Student: The target is the endoribonuclease YbeY from Anaplasma. Its site spans strands, a helix and loops, mixing greasy side chains with charged ones. How can a 69-residue minibinder cover the greasy parts without leaving charges cut off from both water and a partner?

The target sequence is: MPVEVSTIDRKWYRIIRKPKATSQEIVLFALRELKVDRYNPIVSVVLAHDALLLELNHKYRNINKPTNVLSFNYEALSHNCCLGEIFLSIDRLTYESKTLGVEVHAHFTHMLIHGVLHILGYDHEVPEDAQEMQALEIDLLSKRSIENPYLIQE

The starting binder is: DIEFDLKRIAMNLRTAIAFVLSFLIEKRAGGGSSSEASFFTEEELKTILTLLERRFEAVQELIKKVQSQ

Modelled complex:
Amino acid sequence: MPVEVSTIDRKWYRIIRKPKATSQEIVLFALRELKVDRYNPIVSVVLAHDALLLELNHKYRNINKPTNVLSFNYEALSHNCCLGEIFLSIDRLTYESKTLGVEVHAHFTHMLIHGVLHILGYDHEVPEDAQEMQALEIDLLSKRSIENPYLIQE
Amino acid sequence: DIEFDLKRIAMNLRTAIAFVLSFLIEKRAGGGSSSEASFFTEEELKTILTLLERRFEAVQELIKKVQSQ
Repeated sequence: MPVEVSTIDRKWYRIIRKPKATSQEIVLFALRELKVDRYNPIVSVVLAHDALLLELNHKYRNINKPTNVLSFNYEALSHNCCLGEIFLSIDRLTYESKTLGVEVHAHFTHMLIHGVLHILGYDHEVPEDAQEMQALEIDLLSKRSIENPYLIQE
Repeated sequence: DIEFDLKRIAMNLRTAIAFVLSFLIEKRAGGGSSSEASFFTEEELKTILTLLERRFEAVQELIKKVQSQ
């Protein structure tokens, strides 16, 4: 199957029910709703922690700050492409869920969808691109009965 | 397809690098709870990391070469 999940941190099993299967289901949902599942793109998800994402961010991006989602795009969408990799931090997930008052599975779903959009080539460097990406996130989350996360921050 | 296979290898190498980095992080914290981390010294893990990084870089260069054709 085109969605491969690795768990580096055992704490994921205490926080997310069946974290590998859940990650696969959310990513496949996002790909299907974005109508790109027919390309059978290969996606790698690594369920990790802050210390690892900080090291990877430094090593491959020369950035020395924490991040909740780290993604690497390999190629543009095409048949059987190696689309990219998504790294998630359990520390950021739990901290942000608590501080934002968002249910942990809802925030996890948002983090994964955010990563999927990044490896598909969406970004948020300029306001117009950020609005487009956020609109897609809101739409996908609503189809999973998850409240617009950007209203909570306003 | 050589380009596809090389990209798959690169993805697998980055995942392997991530695992080795996680073992190093755990070992430097002094509380190794992973049985795999206890099999290796910090110096062995650094050696493995260096080898994986060299291979990742080499594969990335091969991808660039294939793409330029």

Tutor: The structures and binding outcomes here are computational estimates, and none has been measured. The binder begins with its first helix lying across the site. Its Phe4, Met11 and Phe19 cover strand and loop residues, while its Ala18, Leu21 and Ile25 meet target Leu52. Binder Lys7, Arg8 and Arg14 form salt bridges with target Glu75, Glu4 and Glu85, respectively. From the binder's third helix, Glu53 pairs with target Lys59 and Phe56 rests against target Tyr60.

Student: What happens with Phe19Tyr/Phe56Lys?

Tutor: The modelled interaction gets much weaker, so the starting design remains the incumbent, the best so far. Binder Phe19 normally lies against target Ser6 and Ile8, and Phe56 against target Tyr60. The swaps add a hydroxyl to one ring and replace the other with a flexible, charged chain. Losing the aromatic contact with Tyr60 is a plausible cause, but this mutant has no reliable bound structure to inspect.

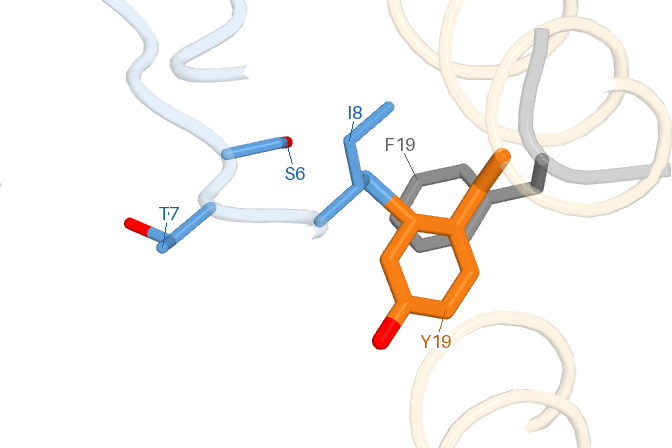
Phe19Tyr near target Ser6, Thr7 and Ile8, with the old side chain gray, the new one orange and target residues blue. Each close-up shows one of several predicted models, with close polar atoms joined by dashes; the text counts only contacts that most of the models share.

Student: And Phe19Tyr alone?

Tutor: That swap is predicted to be tolerated, with about the same result as the incumbent, which stays. The tyrosine keeps the contact with target Ile8, though not with Ser6. This points to Phe56Lys, alone or in combination, as the trouble in the previous mutant.

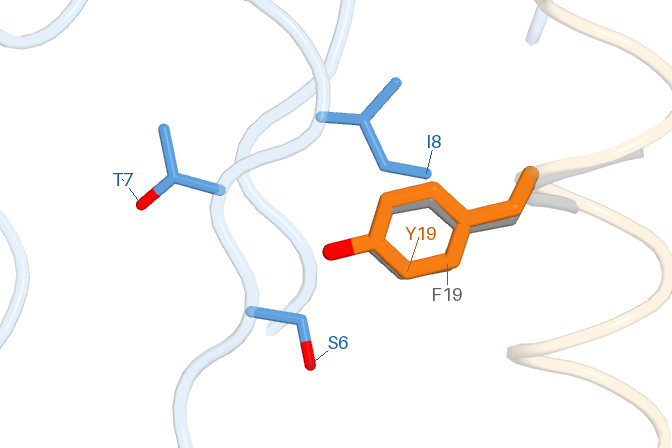
Phe19Tyr beside target Ser6, Thr7 and Ile8.

Student: How does Phe4Tyr/Arg8Gln/Glu53Val fare?

Tutor: It is predicted to impair binding severely and is dropped. In the incumbent, binder Phe4 and Arg8 both touch target Ile42 and Cys82, while binder Arg8 and Glu53 pair with target Glu4 and Lys59. Neither glutamine nor valine can form a salt bridge, which may matter. The mutant cannot be placed with confidence, however, and the three effects cannot be separated.

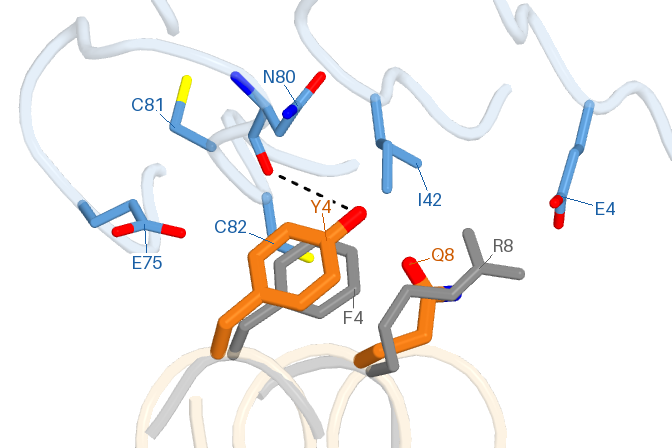
Phe4Tyr and Arg8Gln with target residues including Glu4, Ile42, Asn80 and Cys82.

Student: What about Phe4Tyr/Phe19Tyr?

Tutor: Here the modelled interaction gets weaker, and the incumbent holds. Binder Tyr4 touches target Ile42, Asn80 and Cys82 as phenylalanine does, and Tyr19 again keeps target Ile8. Since Phe19Tyr alone changes little, suspicion falls on Phe4Tyr, although its contacts do not reveal why.

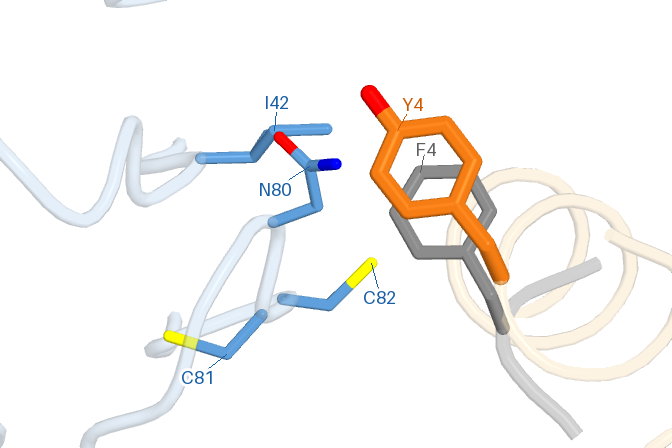
Phe4Tyr among target Ile42, Asn80, Cys81 and Cys82.

Student: What does Glu53Asp do?

Tutor: It is predicted to improve binding, and this mutant becomes the incumbent. Both acids form a salt bridge with target Lys59. Aspartate is one methylene shorter, so it may give up less freedom of movement when it pairs. That is an inference, since the partner is unchanged.

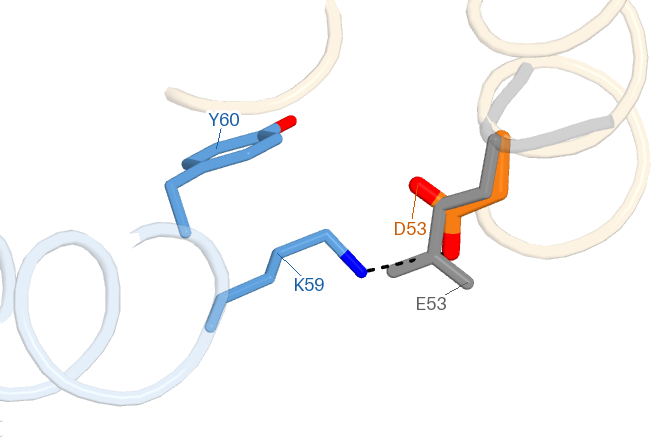
Glu53Asp next to target Lys59 and Tyr60.

Student: With Asp53 in place, what comes of Phe4Asn/Ser22Tyr?

Tutor: The modelled interaction gets stronger, and both swaps carry forward. Binder Asn4 gives up phenylalanine's packing around target Ile42 and only brushes the loop from Ser78 to Cys82. At binder position 22, a serine that scarcely reaches the target becomes a ring lying against target Ile8, Asp9 and His49, and binder Glu26 gains a hydrogen bond to that histidine.

Binder Lys7 also trades its salt bridge with target Glu75 for packing against target Tyr74 and a hydrogen bond to its backbone, while binder Glu3 no longer sits near the like charge of Glu75. The added ring is an attractive explanation, but the swaps arrive together.

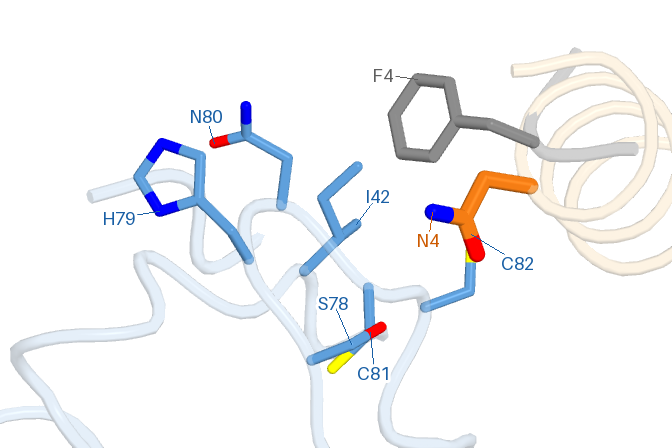
Phe4Asn beside target Ile42 and the loop from Ser78 to Cys82.

Student: What is the effect of Tyr22Leu?

Tutor: This swap is predicted to be very damaging, so tyrosine stays. Leucine keeps target Ile8 but loses Asp9 and His49, and the hydrogen bond from binder Glu26 to His49 disappears. Binder Phe19 and Leu21 also lose target Ser6 and Glu55, respectively. New contacts from binder Ala18 to target Phe87 and from Ile25 to target Glu55 evidently do not compensate. Being greasy seems insufficient at position 22, where tyrosine's reach and flat, polar-tipped ring probably suit the partly polar patch.

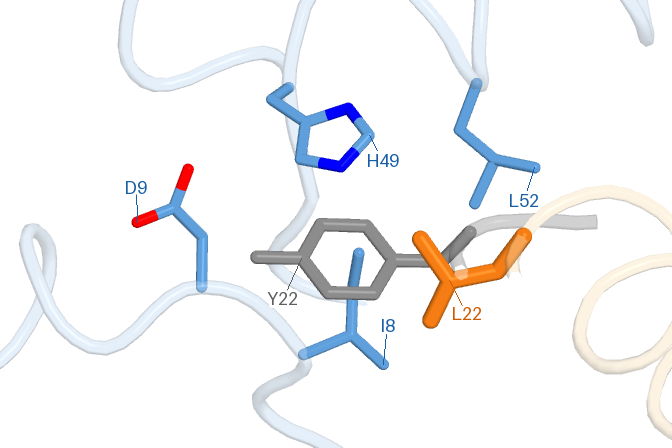
Tyr22Leu with target Ile8, Asp9, His49 and Leu52.

Student: And Met11Leu/Phe19Leu/Glu36Leu?

Tutor: The modelled interaction becomes far weaker, and none is kept. In the incumbent, Met11 nestles among target Ser44, Tyr74, Cys82 and Glu85, Phe19 covers target Ser6 and Ile8, and Glu36, on the second helix, pairs with target Arg10. Leucine lacks methionine's unbranched reach, phenylalanine's broad face and glutamate's charge. Any of those losses could matter, and there is no trustworthy complex to help choose.

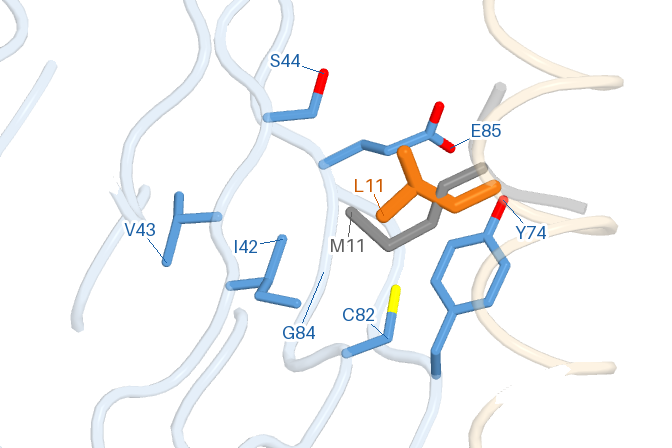
Met11Leu amid target residues including Ser44, Tyr74, Cys82 and Glu85.

Student: How about Arg8Ala/Ala10Leu/Glu26Asp?

Tutor: Together they are predicted to impair binding greatly, leaving the incumbent in place. Alanine removes most of the binder Arg8 chain that lies against target Ile42 and Cys82. Leucine adds bulk where binder Ala10 just grazes target Tyr74, and aspartate may be too short to keep Glu26's hydrogen bond to target His49. These remain possibilities, as the mutant's placement is uncertain.

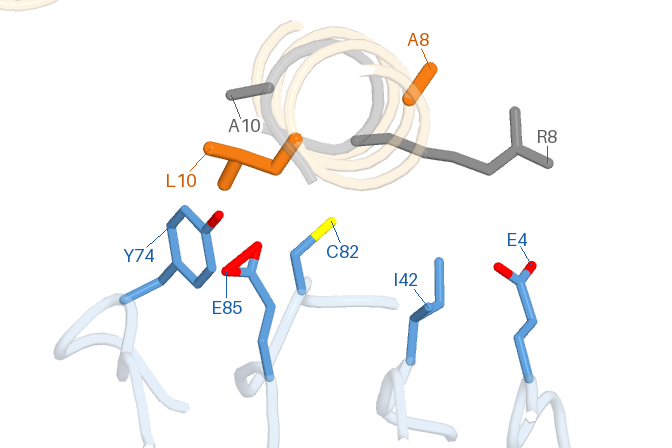
Arg8Ala and Ala10Leu laid onto the earlier design's pose, near target Glu4, Ile42, Tyr74 and Cys82.

Student: What follows from Lys7Leu/Phe19Tyr/Ile25Met?

Tutor: A much weaker modelled interaction, so this mutant is set aside. Leucine cannot supply binder Lys7's hydrogen bond to the backbone of target Tyr74, and methionine puts a more flexible chain where binder Ile25 meets target Ala51 and Leu52. Given the earlier result for Phe19Tyr, those two swaps are the likelier causes, but no dependable arrangement emerges.

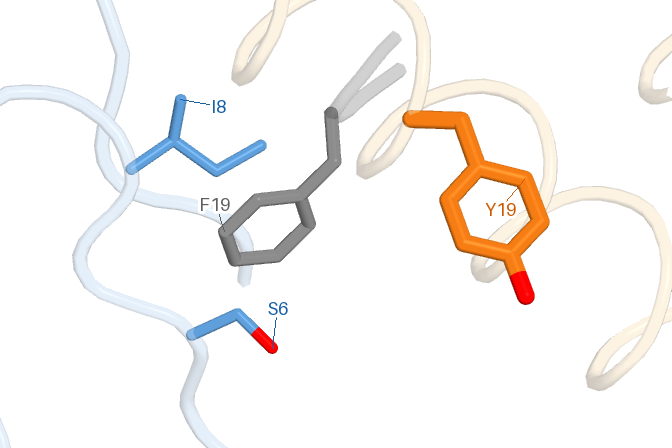
Phe19Tyr overlaid on the earlier design's pose, beside target Ser6 and Ile8.

Student: What about Ile2Leu/Phe19Tyr/Arg55Glu?

Tutor: That combination is predicted to be advantageous, and all three swaps join the incumbent. Binder Tyr19 touches target Ser6 and Ile8 just as phenylalanine does, while binder positions 2 and 55 have no consistent target contact before or after. The contacts therefore do not explain the gain. A change in the binder's own stability or overall charge is conceivable, but no single swap earns the credit.

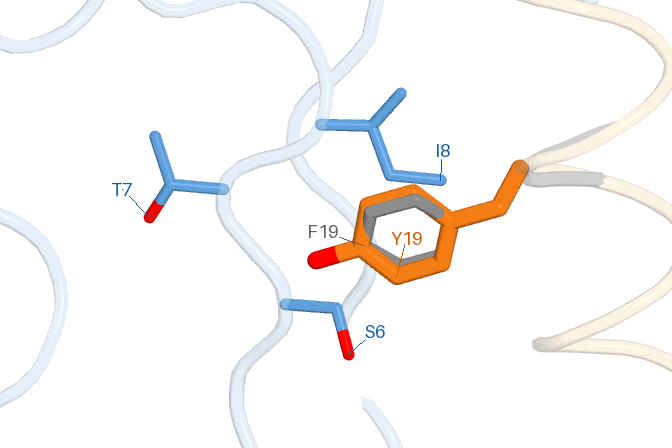
Phe19Tyr alongside target Ser6, Thr7 and Ile8.

Student: How does Leu21Phe/Phe56Ala compare?

Tutor: The modelled interaction gets much weaker, and neither swap stays. Binder position 21 shifts from target Leu52 and Glu55 to Glu55, Leu56 and Lys59, while Ala56 loses touch with target Tyr60. Binder Arg14 gains contacts with target Tyr74 and Phe87, but binder Lys7 loses its hydrogen bond to the Tyr74 backbone, and Met11 loses target Gly84. Both mutants that remove Phe56 fare very poorly, suggesting that its ring matters, though neither changes it alone.

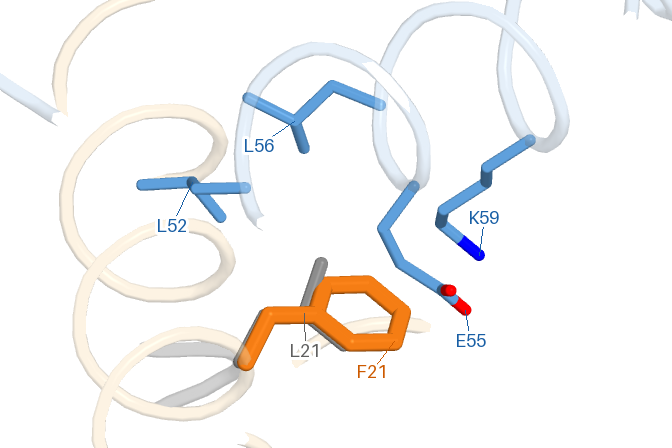
Leu21Phe facing target Leu52, Glu55, Leu56 and Lys59.

Student: And Lys7Glu/Ala18Glu/Ile25Leu?

Tutor: This mutant is predicted to be highly damaging to binding and is discarded. Glutamate cannot donate binder Lys7's hydrogen bond to the target Tyr74 backbone, and it may repel target Glu75. Binder Ala18 lightly touches target Ile8, Leu52, Leu56 and Phe87, a greasy setting for a new charge. Leucine also moves the branch point where binder Ile25 meets target His49, Ala51 and Leu52. Without a credible bound structure, these are only chemical arguments.

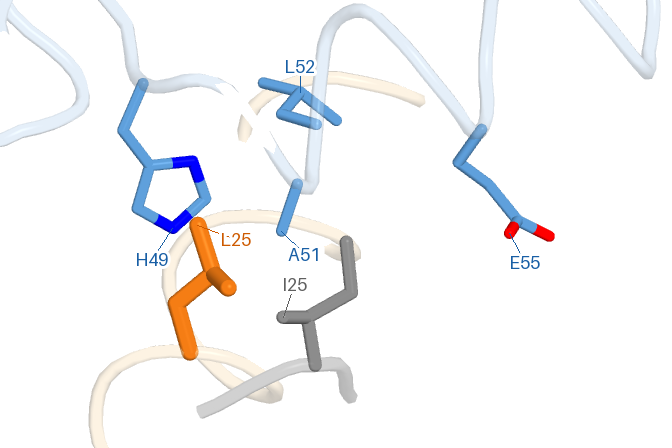
Ile25Leu laid onto the earlier design's pose, with target His49, Ala51, Leu52 and Glu55.

Student: What does Lys7Trp/Ile25Leu give?

Tutor: It is predicted to impair binding sharply, so the incumbent stands. Tryptophan puts a rigid double ring where the binder's slender Lys7 runs past target Tyr74 and Cys82, and leucine again reshapes the side chain facing target Ala51 and Leu52. The new contacts cannot be assigned reliably. Every mutant so far that replaces Lys7 also replaces Ile25, so either position could be responsible.

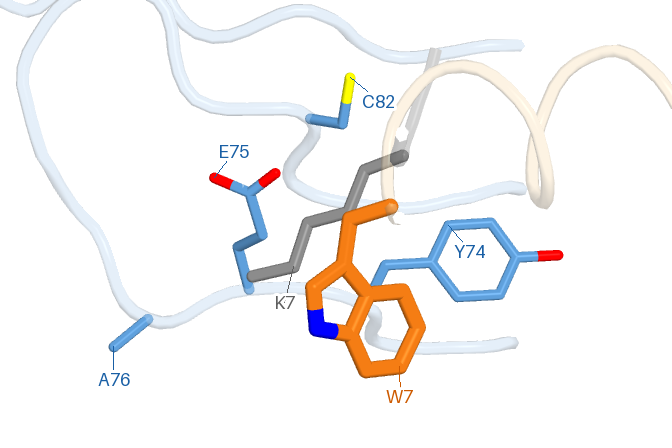
Lys7Trp near target Tyr74, Glu75, Ala76 and Cys82.

Student: What happens with Asn4Arg/Arg8Tyr/Glu26Tyr?

Tutor: The modelled interaction gets weaker, and the swaps are not retained. Binder Arg4 does more than asparagine, touching target Ile42 and Asn80 and hydrogen bonding to the latter's backbone. Binder Lys7 and Arg14 gain contacts too. However, binder Tyr8 replaces the salt bridge to target Glu4 with a hydrogen bond and packing, and loses target Cys82, while Tyr26 gives up the bond to target His49. The lost pairings may be worth more than the added contacts.

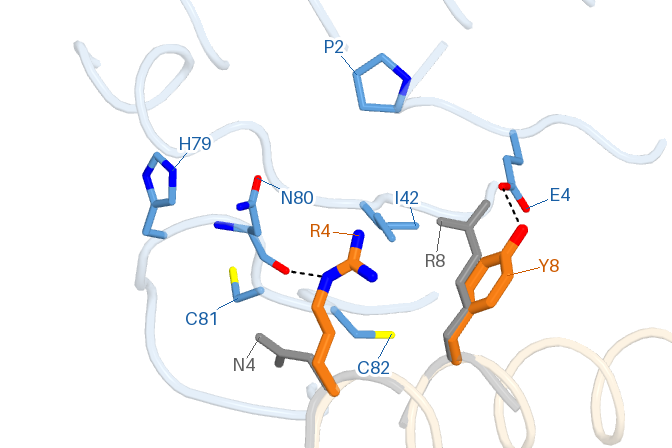
Asn4Arg and Arg8Tyr with target residues including Glu4, Ile42, Asn80 and Cys82.

Student: How about Arg14Met/Ala18Arg?

Tutor: The pair is predicted to be severely damaging, and the incumbent is unchanged. Binder Arg14 lies against target Tyr60 and Phe72 while pairing with Glu85. Methionine can imitate its greasy stem but not its charge. Arginine at binder position 18 brings bulk and charge toward target Leu52, Leu56 and Phe87, which alanine only skims. Either change could explain why no convincing complex forms in the prediction.

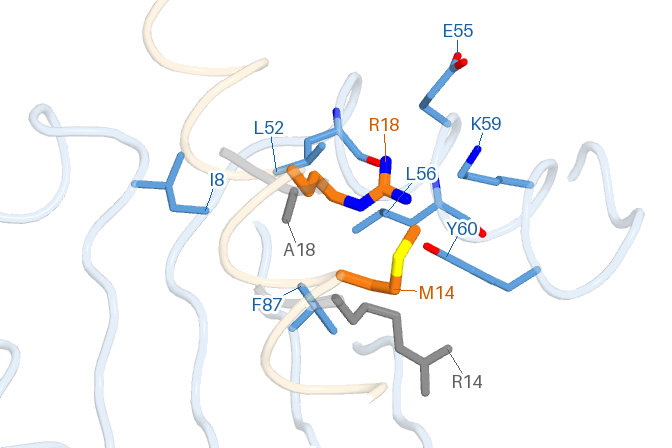
Arg14Met and Ala18Arg laid onto the earlier design's pose, near target residues including Leu52, Leu56, Tyr60 and Phe87.

Student: Which design comes out best overall?

Tutor: The incumbent, carrying Ile2Leu/Phe4Asn/Phe19Tyr/Ser22Tyr/Glu53Asp/Arg55Glu. Its modelled interaction is far stronger than the starting design's, and its interface is predicted with confidence.

Its sequence is: DLENDLKRIAMNLRTAIAYVLYFLIEKRAGGGSSSEASFFTEEELKTILTLLDREFEAVQELIKKVQSQ

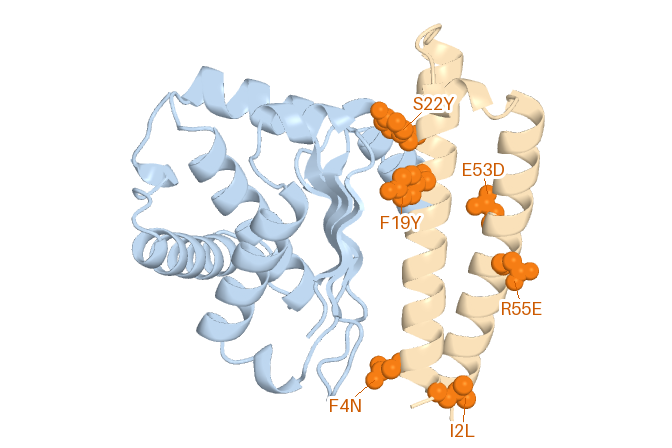
The whole final complex, with the target pale blue, the binder pale orange and side chains that differ from the start as orange spheres.

Student: So what does this target want from a binder?

Tutor: The predictions favor a helix that combines packing with well-placed polar partners, supported by a neighboring helix. Single swaps give the clearest evidence: tyrosine over leucine at binder position 22, against target Ile8, Asp9 and His49, and aspartate over glutamate at 53, opposite target Lys59. Either phenylalanine or tyrosine serves at 19, over target Ile8.

Combined swaps give more tentative support to the rest. They favor long, positive side chains at binder positions 7, 8 and 14, for the target's Tyr74 backbone, Glu4 and Glu85, respectively. They also favor keeping binder Met11 over the strands, aliphatic Leu21 and Ile25 against target Leu52, Glu26 within reach of target His49, and aromatic Phe56 on target Tyr60. Binder position 4 can do without a ring, at least alongside Tyr22.

The predictions argue against putting large, charged residues at binder position 18, stripping the rings from 22 or 56, and giving up salt bridges or hydrogen bonds merely to add bulk.